# Tuning a minibinder against a Neisseria glucan synthase regulator

The target is a Neisseria protein annotated as a 1,3-beta-glucan synthase regulator, possibly just one domain of it. The binder is a helical miniprotein of 73 residues.

Target sequence: MVKLLKLGKSEEEIKDLENREGKLNKKTIKRYLFLDAHKTASSDDILKFENHYNVSLPDEYKEFLKKNNGGMPNDSCFLDDRVLNFFFGLFNNPRLEESIEWHLNIFDDRYPSSMLPIASAGGGDLILIGIKDEYQSKIFYWSHDFEAEESGSQYFENIEFISNNLKEFLSMLSSED

Starting binder: MTAAERFKAVFLDLMAWVDEYGRGNVARYRRYLRALKAIRPDLTYDEVPEVLLSVPRKYQGDFASVLEQIRWM

In silico complex, binder last:
């Protein structure tokens, strides 16, 4: 089973880090503390997100967020040589680079409306989860390098199916030498 | 130049360098990242997405990746 390291840091963890690496600025400290205080998503936060963006998240993904609101996997490789960097968190704060909201707002219209970004993959790629119809709960890989450059393209040829659900995707991350 | 303008200039220089020479010179790649990390604290929350969306579309995924790399560096 893959282990997820939280995105935030407690006051103690920040103090230890400053003792090793030097003082952090106040903005960075506030960011770490906020992420730590929200290391699990509440049902109210999830509902607020769904209402604001007019989406319905798959039940499995909502349960995942309630246990792990973002995180970095211990073992991050899947499919040959692909790398998962970290899962985004649901923070109802589009100014946080670690959030679903930041990525959703910036990459709007760069993937079908039936999908939602949930994680960063190597090189600036994204992991998407299906949120509508036949795509519901399925996991996809979005490649930034192969994105269509042409105006008006409606085909997302840079998106590849990975798995039928999040549980299956997480099982692909377990290490094999 | 503002911090946002400096960040953008260094980022685009990195992209031009990668396009011409690839990423094989790890030391030089990391020097670019250190320069960007040094500027990053002076950008506001709103300036970051503004700079990202102002670079050519083909580099916007790379911009997001660089933000991640300097954050955990």
């Amino acid at each position: 089973m893959v282990k997820l390291l939280k995105l935030g840091k407690s006051e103690e963890e920040i103090k230890d880090l400053e003792n090793r690496e030097g003082k952090l600025n106040k903005k960075t400290i506030k960011r770490y503390l906020f992420l730590d205080a929200h290391k699990t998503a509440s049902s109210d936060d999830i509902l607020k997100f769904e209402n604001h963006y007019n989406v319905s998240l798959p039940d499995e993904y909502k349960e995942f967020l309630k246990k792990n609101n973002g995180g970095m996997p211990n073992d991050s490789c899947f499919l040959d040589d692909r790398v998962l960097n970290f899962f985004f968190g649901l923070f109802n704060n589009p100014r946080l680079e670690e959030s679903i909201e930041w990525h959703l707002n910036i990459f709007d219209d760069r993937y079908p409306s039936s999908m939602l970004p949930i994680a960063s993959a190597g090189g600036g790629d994204l992991i998407l989860i299906g949120i509508k119809d036949e795509y519901q709960s399925k996991i996809f890989y979005w490649s930034h390098d192969f994105e269509a450059e042409e105006s008006g393209s409606q085909y997302f040829e840079n998106i590849e199916f990975i798995s039928n659900n999040l549980k299956e995707f997480l099982s692909m991350l377990s290490s094999e030498d | 130049m503002t911090a946002a303008e400096r960040f953008k200039a260094v980022f685009l220089d990195l992209m031009a360098w990668v396009d011409e020479y690839g990423r094989g010179n790890v030391a030089r790649y990391r020097r670019y990242l250190r320069a960007l990390k040094a500027i990053r604290p002076d950008l506001t929350y709103d300036e970051v997405p503004e700079v990202l969306l102002s670079v050519p579309r083909k580099y916007q995924g790379d911009f997001a990746s660089v933000l991640e790399q300097i954050r955990w560096m």

The site includes an exposed hydrophobic patch at target W102, I106 and F107, a strand surface around F86, and a glycine-rich loop at G122 to G124. Charged target residues surround it, including K27, R31, R95, E97, E98, R110 and E147. The binder faces it mainly with its third and fourth helices.

All structures and binding outcomes here are computer predictions, not measurements. Each design adds swaps to the best binder so far, the incumbent, and is compared with it.

## Design 1: position 64

The swap is A to E at position 64, in the binder's fourth helix, where the alanine rests against target W102.

Predicted affinity decreases sharply, and the model finds no convincing complex. The likely problem is pushing a longer, charged side chain into an aromatic patch, where it would shed water with little compensation.

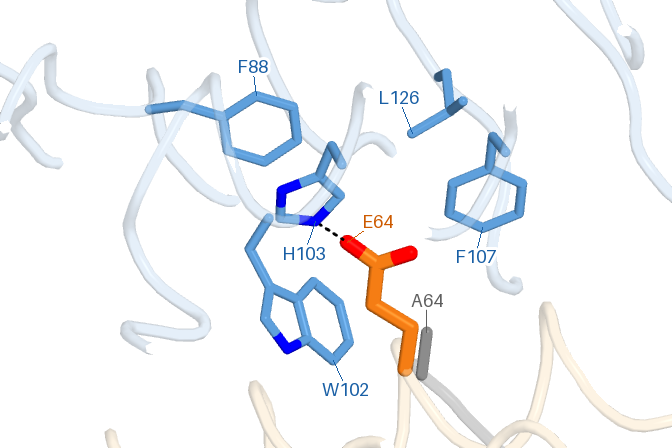
A to E at position 64 near target W102, H103 and F107, with the old side chain gray, the new one orange and target residues blue. Throughout, dashed lines are the polar contacts of just the one model drawn; a bond that most other predictions lack is treated as absent in the text.

## Design 2: positions 40, 45 and 68

This design combines R to Q at position 40, Y to F at position 45 and E to D at position 68. Binder R40 forms a salt bridge with target E97, Y45 lies against target R95, and E68 hydrogen bonds to target N85 and S120 while touching F86.

The result is a large decrease in predicted affinity, with no reliable placement. Glutamine cannot keep the salt bridge and aspartate may fall short of the hydrogen bond partners, but the swaps cannot be judged separately.

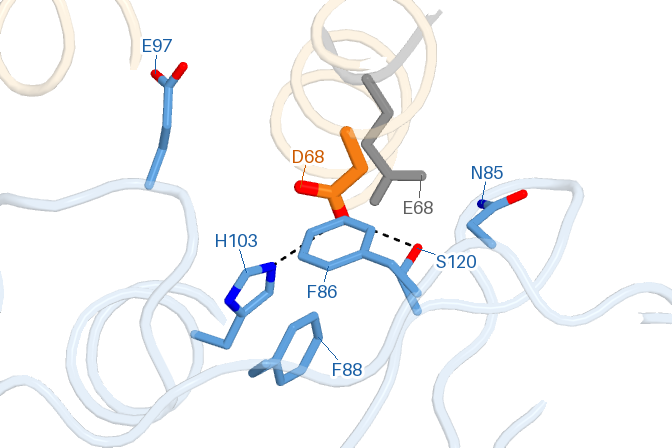
E to D at position 68, with target N85, F86 and S120.

## Design 3: positions 45 and 64

Here the swaps are Y to R at position 45 and A to Y at position 64. The old residues contact target R95 and W102, respectively.

Predicted affinity decreases. Binder Y64 reaches target W102, F107, G124 and L126 and hydrogen bonds to H103. However, binder L52 loses target W102, E68 loses its bond to target N85, and R45 sits against the like-charged target R95. Repulsion, crowding or both may outweigh the added contacts.

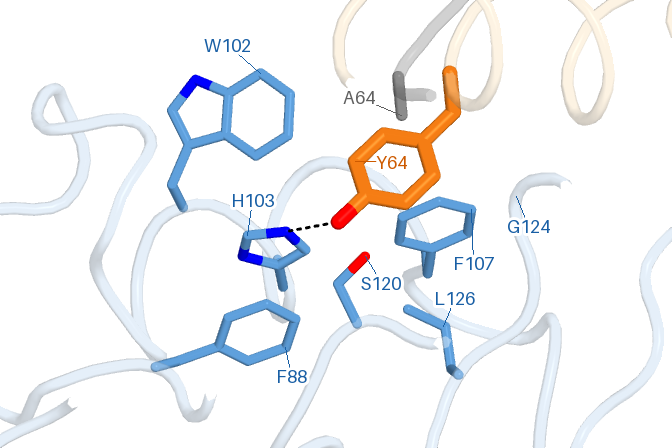
A to Y at position 64, among target W102, H103, F107 and L126.

## Design 4: positions 2, 45 and 65

The swaps are T to S at position 2, Y to F at position 45 and S to D at position 65. Binder T2 has no consistent target contact, Y45 touches target R95, and S65 grazes target G123 and G124.

Predicted affinity decreases steeply, leaving the binding mode uncertain. The glycine loop offers aspartate no positive partner, which could matter, though F45 may also contribute.

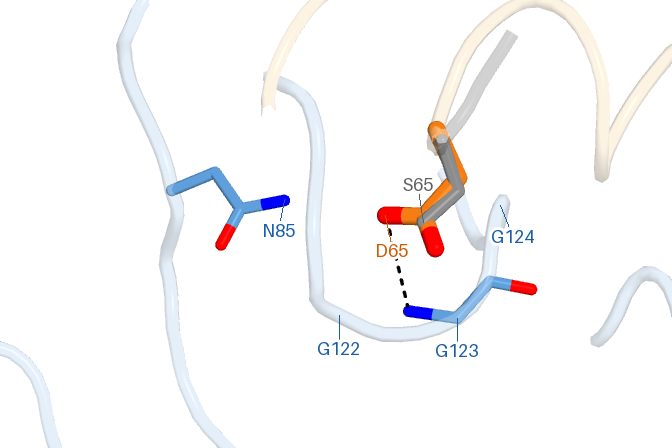
S to D at position 65, beside target G122, G123 and G124.

## Design 5: positions 64 and 71

A to P at position 64 comes with R to E at position 71. Binder A64 touches target W102, while R71 bridges to target E97 and E98, close to R31.

There is a large decrease in predicted affinity, and no dependable complex emerges. Either swap could be responsible: proline tends to break helices, and glutamate would face an acidic pair.

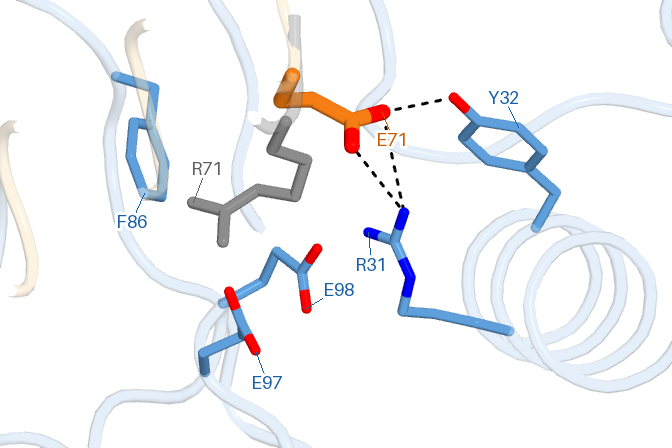
R to E at position 71, near target R31, E97 and E98.

## Design 6: position 41

The swap is P to G at position 41, at the end of the binder's second helix. The proline only brushes target N25 and K27.

Predicted affinity increases, making this the incumbent. Binder G41 still only skims target K27, so its contacts do not explain the gain. A more flexible backbone may help the following loop settle, where binder L43 makes a backbone hydrogen bond to target K27.

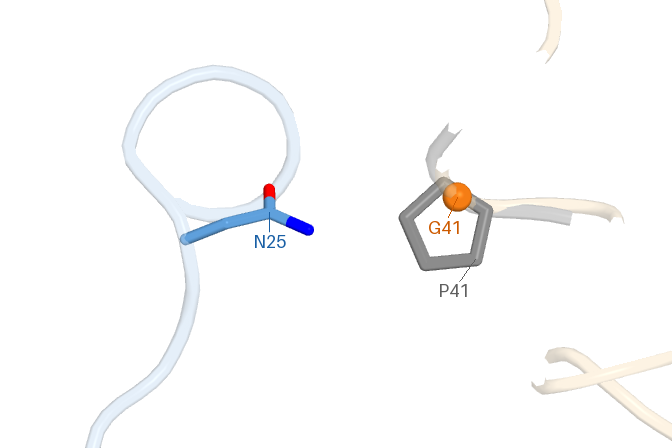
P to G at position 41, with target N25.

## Design 7: position 49

This design makes P to Q at position 49, in the third helix. The proline sits against target I106.

Predicted affinity decreases greatly. Glutamine makes only glancing contact with target R95, W102 and I106. Farther away, binder W72 trades target F86 for L7, and R57 picks up target S151. Replacing a compact, rigid ring with a flexible polar chain probably loosens the fit.

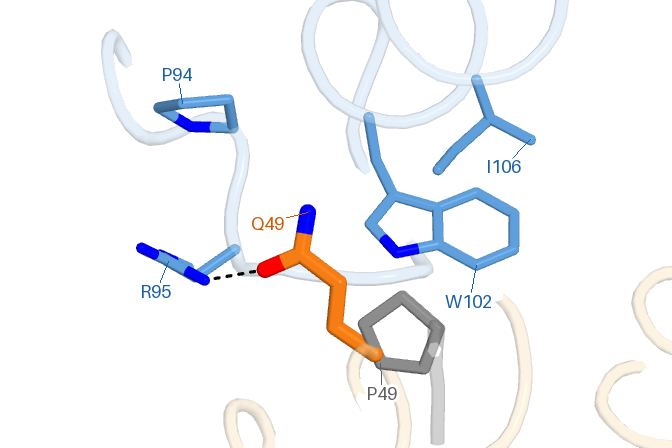
P to Q at position 49, near target R95, W102 and I106.

## Design 8: position 60

The swap is Q to R at position 60, where the binder's glutamine hydrogen bonds to target R110.

A large decrease in predicted affinity follows, with no credible docking. Glutamine can accept a hydrogen bond from arginine. Another arginine cannot, and it probably adds repulsion too.

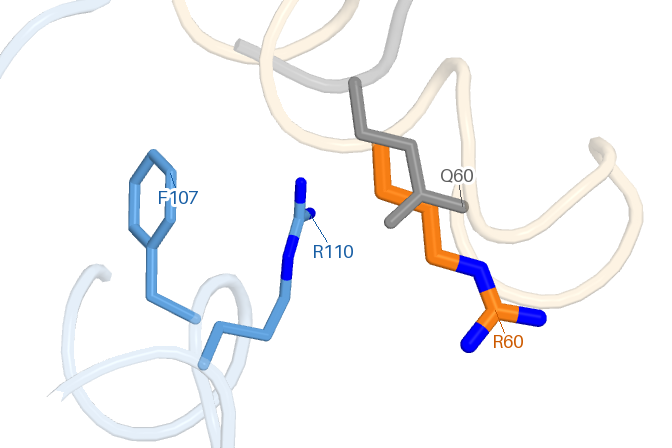
Q to R at position 60, with target F107 and R110.

## Design 9: positions 57 and 64

R to H at position 57 is paired with A to D at position 64. Binder R57 bridges to target D109 and E147, lies along R110 and shares a backbone hydrogen bond with it. A64 touches target W102.

Predicted affinity decreases heavily, and the binder has no clear position. Histidine lacks arginine's reach and dependable charge, while aspartate brings an acid to the aromatic patch. Both are plausible causes.

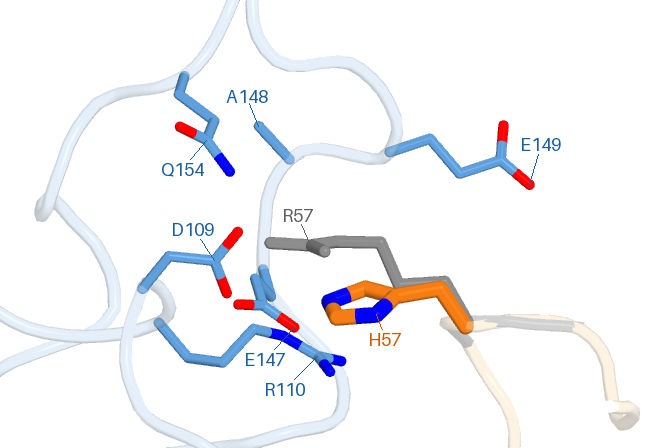
R to H at position 57, with the variant overlaid on the earlier design's pose near target D109, R110 and E147.

## Design 10: positions 43, 52 and 72

The swaps are L to M at position 43, L to E at position 52 and W to Y at position 72. Binder L43 has the backbone bond to target K27, L52 covers target W102 and I106, and W72 meets target M72 and F86.

Predicted affinity decreases sharply, with no trustworthy arrangement. Putting a charge on the hydrophobic patch at 52 is the leading suspect, although the smaller ring at 72 and the methionine are not cleared.

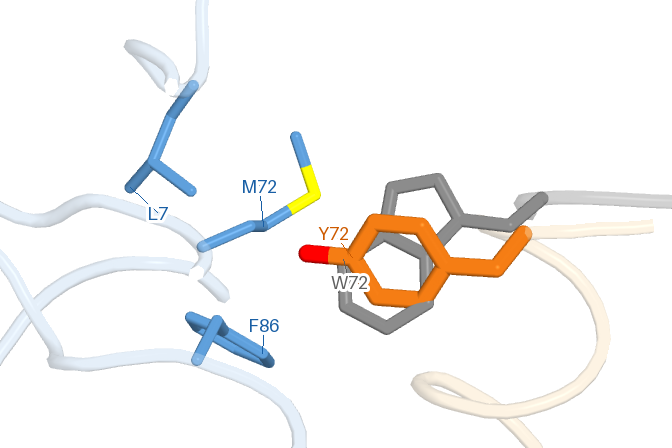
W to Y at position 72, with target L7, M72 and F86.

## Design 11: position 64

The swap is A to L at position 64, where the alanine contacts target W102.

The decrease in predicted affinity is large. Leucine touches both target W102 and F107, and binder S65 and E68 gain contacts. But binder L67 leaves target W102, while R57 and D62 lose their hydrogen bonds to target R110 and H144. The extra bulk seems to shift the helix. Every replacement tried here belongs to a poorer design, suggesting that alanine's small size and helix preference suit this spot.

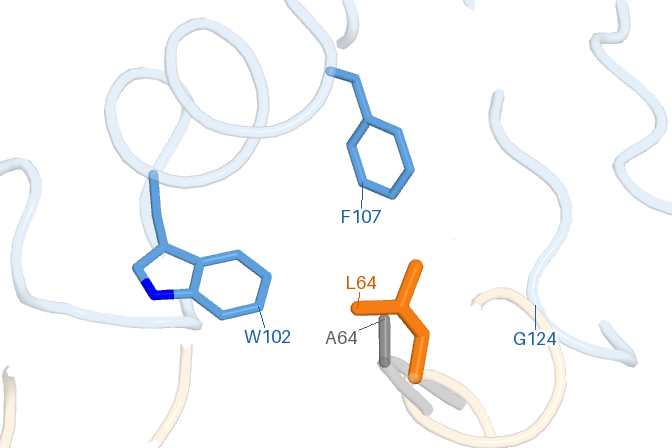
A to L at position 64, with target W102, F107 and G124.

## Design 12: positions 40, 45 and 48

This design has R to L at position 40, Y to F at position 45 and V to I at position 48. Binder R40 bridges to target E97, Y45 touches target K27 and R95, and V48 grazes target E97 and W102.

Predicted affinity decreases substantially. Binder L40 makes no lasting contact, F45 meets target R95 and L96, and I48 stays peripheral. Binder R71 also loses target E98, and R57 loses its backbone bond to target R110. These lost polar interactions may explain the result, though no swap is isolated.

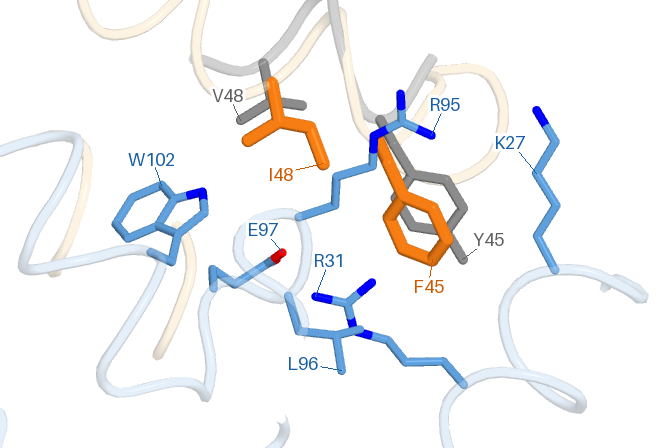
Y to F at position 45 and V to I at position 48, near target K27, R95, L96 and W102.

## Design 13: positions 48, 57 and 62

The swaps are V to I at position 48, R to E at position 57 and D to A at position 62. Binder V48 skims target E97 and W102, R57 engages target D109, R110 and E147, and D62 hydrogen bonds to target H144.

Predicted affinity shows a large decrease, and the model cannot settle on a complex. Glutamate would face the acids that arginine paired with, and alanine cannot keep the histidine bond. The costs may add up.

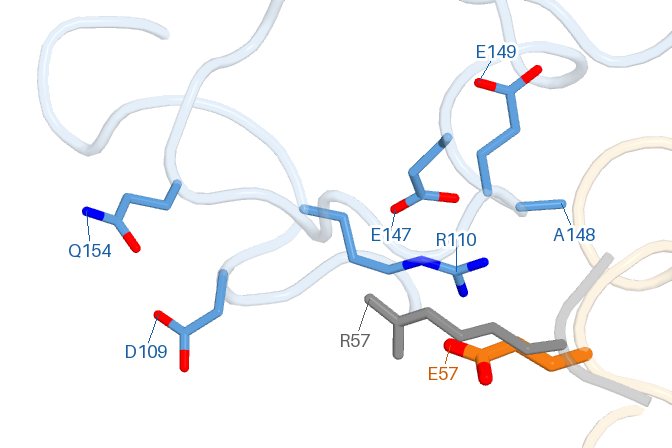
R to E at position 57, near target D109, R110 and E147.

## Design 14: positions 52, 65 and 71

This design combines L to I at position 52, S to Y at position 65 and R to S at position 71. Binder L52 covers target W102 and I106, S65 brushes target G123 and G124, and R71 bridges to target E98 near R31.

Predicted affinity increases, and all three swaps enter the incumbent. Binder I52 keeps the hydrophobic contacts, Y65 lies against target G123, and A64 now reaches target F107. S71 only grazes target R31 and Y32, and E68 loses its bond to target N85. A flat ring can fit well over exposed glycine backbone, which may help, but the credit belongs to the set.

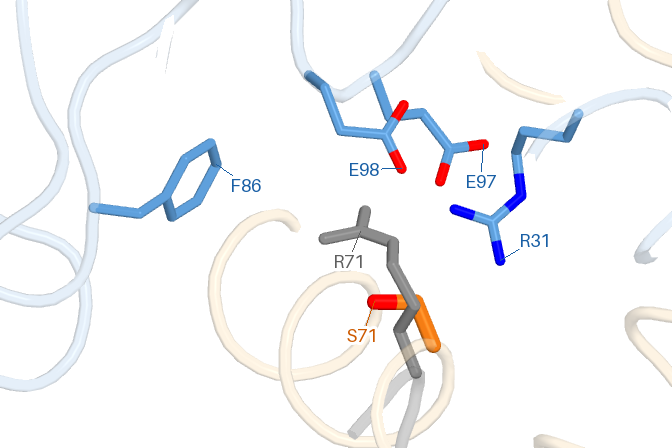
R to S at position 71, with target R31, E97 and E98.

## Design 15: positions 49 and 57

P to V at position 49 accompanies R to E at position 57. Binder P49 now lightly touches target W102 and I106, while R57 contacts target R110 and bridges to E147.

Predicted affinity decreases steeply, with no well-defined complex. Charge reversal beside target E147 is again a plausible cause, but losing the proline could also be costly.

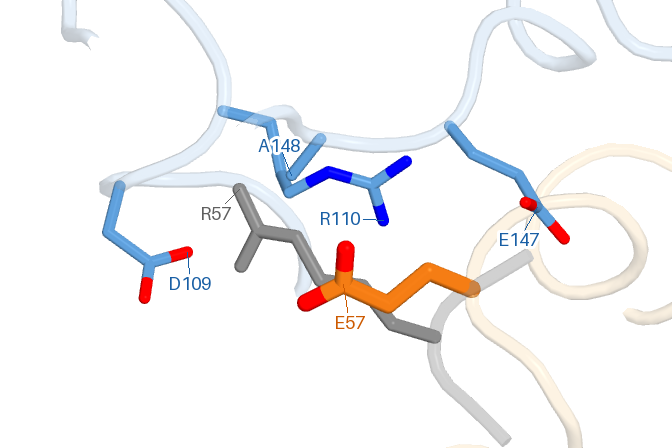
R to E at position 57, beside target D109, R110 and E147.

## Design 16: position 61

The swap is G to A at position 61. This glycine in the fourth helix lightly touches target F107, G123, G124 and H144.

The outcome is a large decrease in predicted affinity. The new methyl contacts target F107, W142 and H144, and binder R40 ends up near the like-charged target R31. The contacts alone do not explain so large a loss, but the helix may need glycine here to sit close enough.

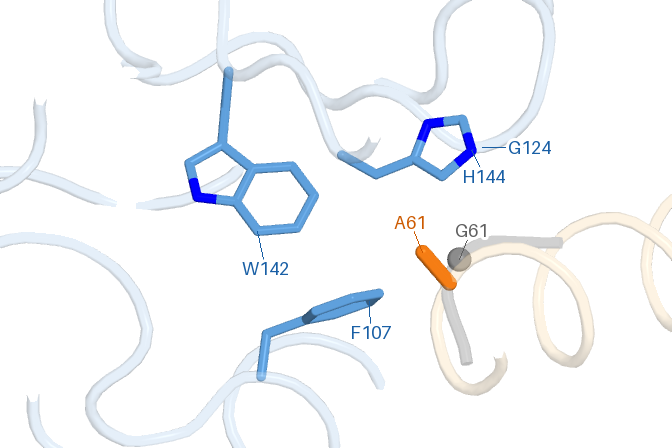
G to A at position 61, among target F107, G124, W142 and H144.

## Design 17: positions 45 and 71

The swaps are Y to D at position 45 and S to R at position 71. Binder Y45 lies against target K27 and R95, while S71 brushes target R31 and Y32.

Predicted affinity increases, and this becomes the incumbent. Binder D45 forms a salt bridge with target K27, and the restored R71 bridges to target E97 and E98. The new pairings apparently outweigh having D45 near target E97 and R71 near target R31, though either swap could supply most of the gain.

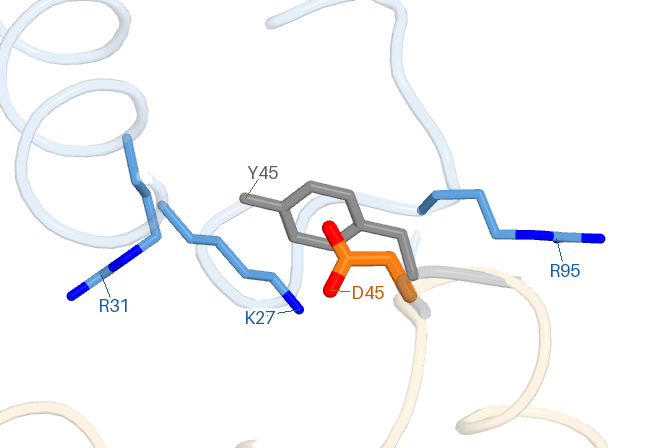
Y to D at position 45, with target K27, R31 and R95.

## Design 18: positions 62 and 67

D to N at position 62 is combined with L to K at position 67. Binder D62 hydrogen bonds to target H144 near D145, and L67 rests on target E97 and W102.

Predicted affinity decreases greatly, and no convincing placement remains. Lysine could in principle pair with target E97, but it replaces hydrophobic cover on W102 with a charge. Asparagine may also be a weaker partner for the histidine.

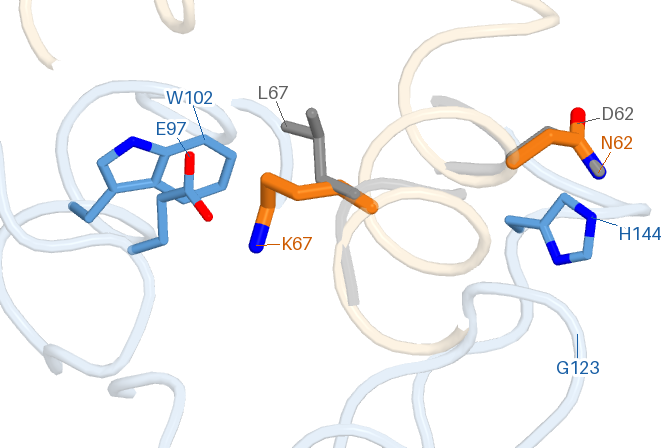
L to K at position 67 and D to N at position 62, with target E97, W102 and H144.

## The resulting binder

Design 17 is the best overall, with a confidently modelled interface and a large increase in predicted affinity over the start. It carries P to G at position 41, Y to D at position 45, L to I at position 52 and S to Y at position 65. Position 71 is back to arginine.

Final sequence: MTAAERFKAVFLDLMAWVDEYGRGNVARYRRYLRALKAIRGDLTDDEVPEVILSVPRKYQGDFAYVLEQIRWM

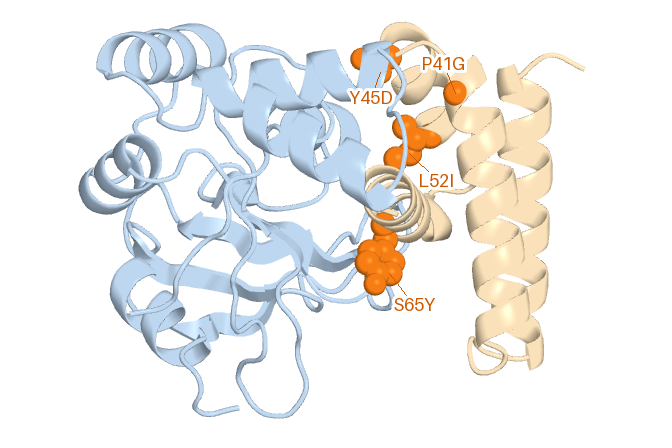
The whole final complex, with the target pale blue, the binder pale orange and side chains that differ from the start as orange spheres.

## What this target wants from a binder

The predictions favor a close, nonpolar fit over target W102, I106 and F107. Binder I52, L53, A64 and L67 provide it, with compact P49 alongside and G61 leaving room for the helix. Aromatic binder residues Y65 and W72 cover target G123 and F86.

Around that center, they favor matched polar partners. Binder D45 and D46 pair with target K27 and R95, R40 and R71 with the acidic E97/E98 region, and R57 with target E147. Binder Q60, D62 and E68 hydrogen bond to target R110, H144 and S120. Glycine is preferred over proline at binder position 41.

The clearest things to avoid, from single swaps, are enlarging binder G61 or A64, placing an acid at 64, glutamine at 49 and arginine at 60. Charges at 52 or 67 and loss of arginine at 40 or 57 also look unfavorable, though that evidence comes from combinations. Extra contacts alone are a poor guide here, since several larger side chains touch more of the target in designs whose predicted affinity decreases.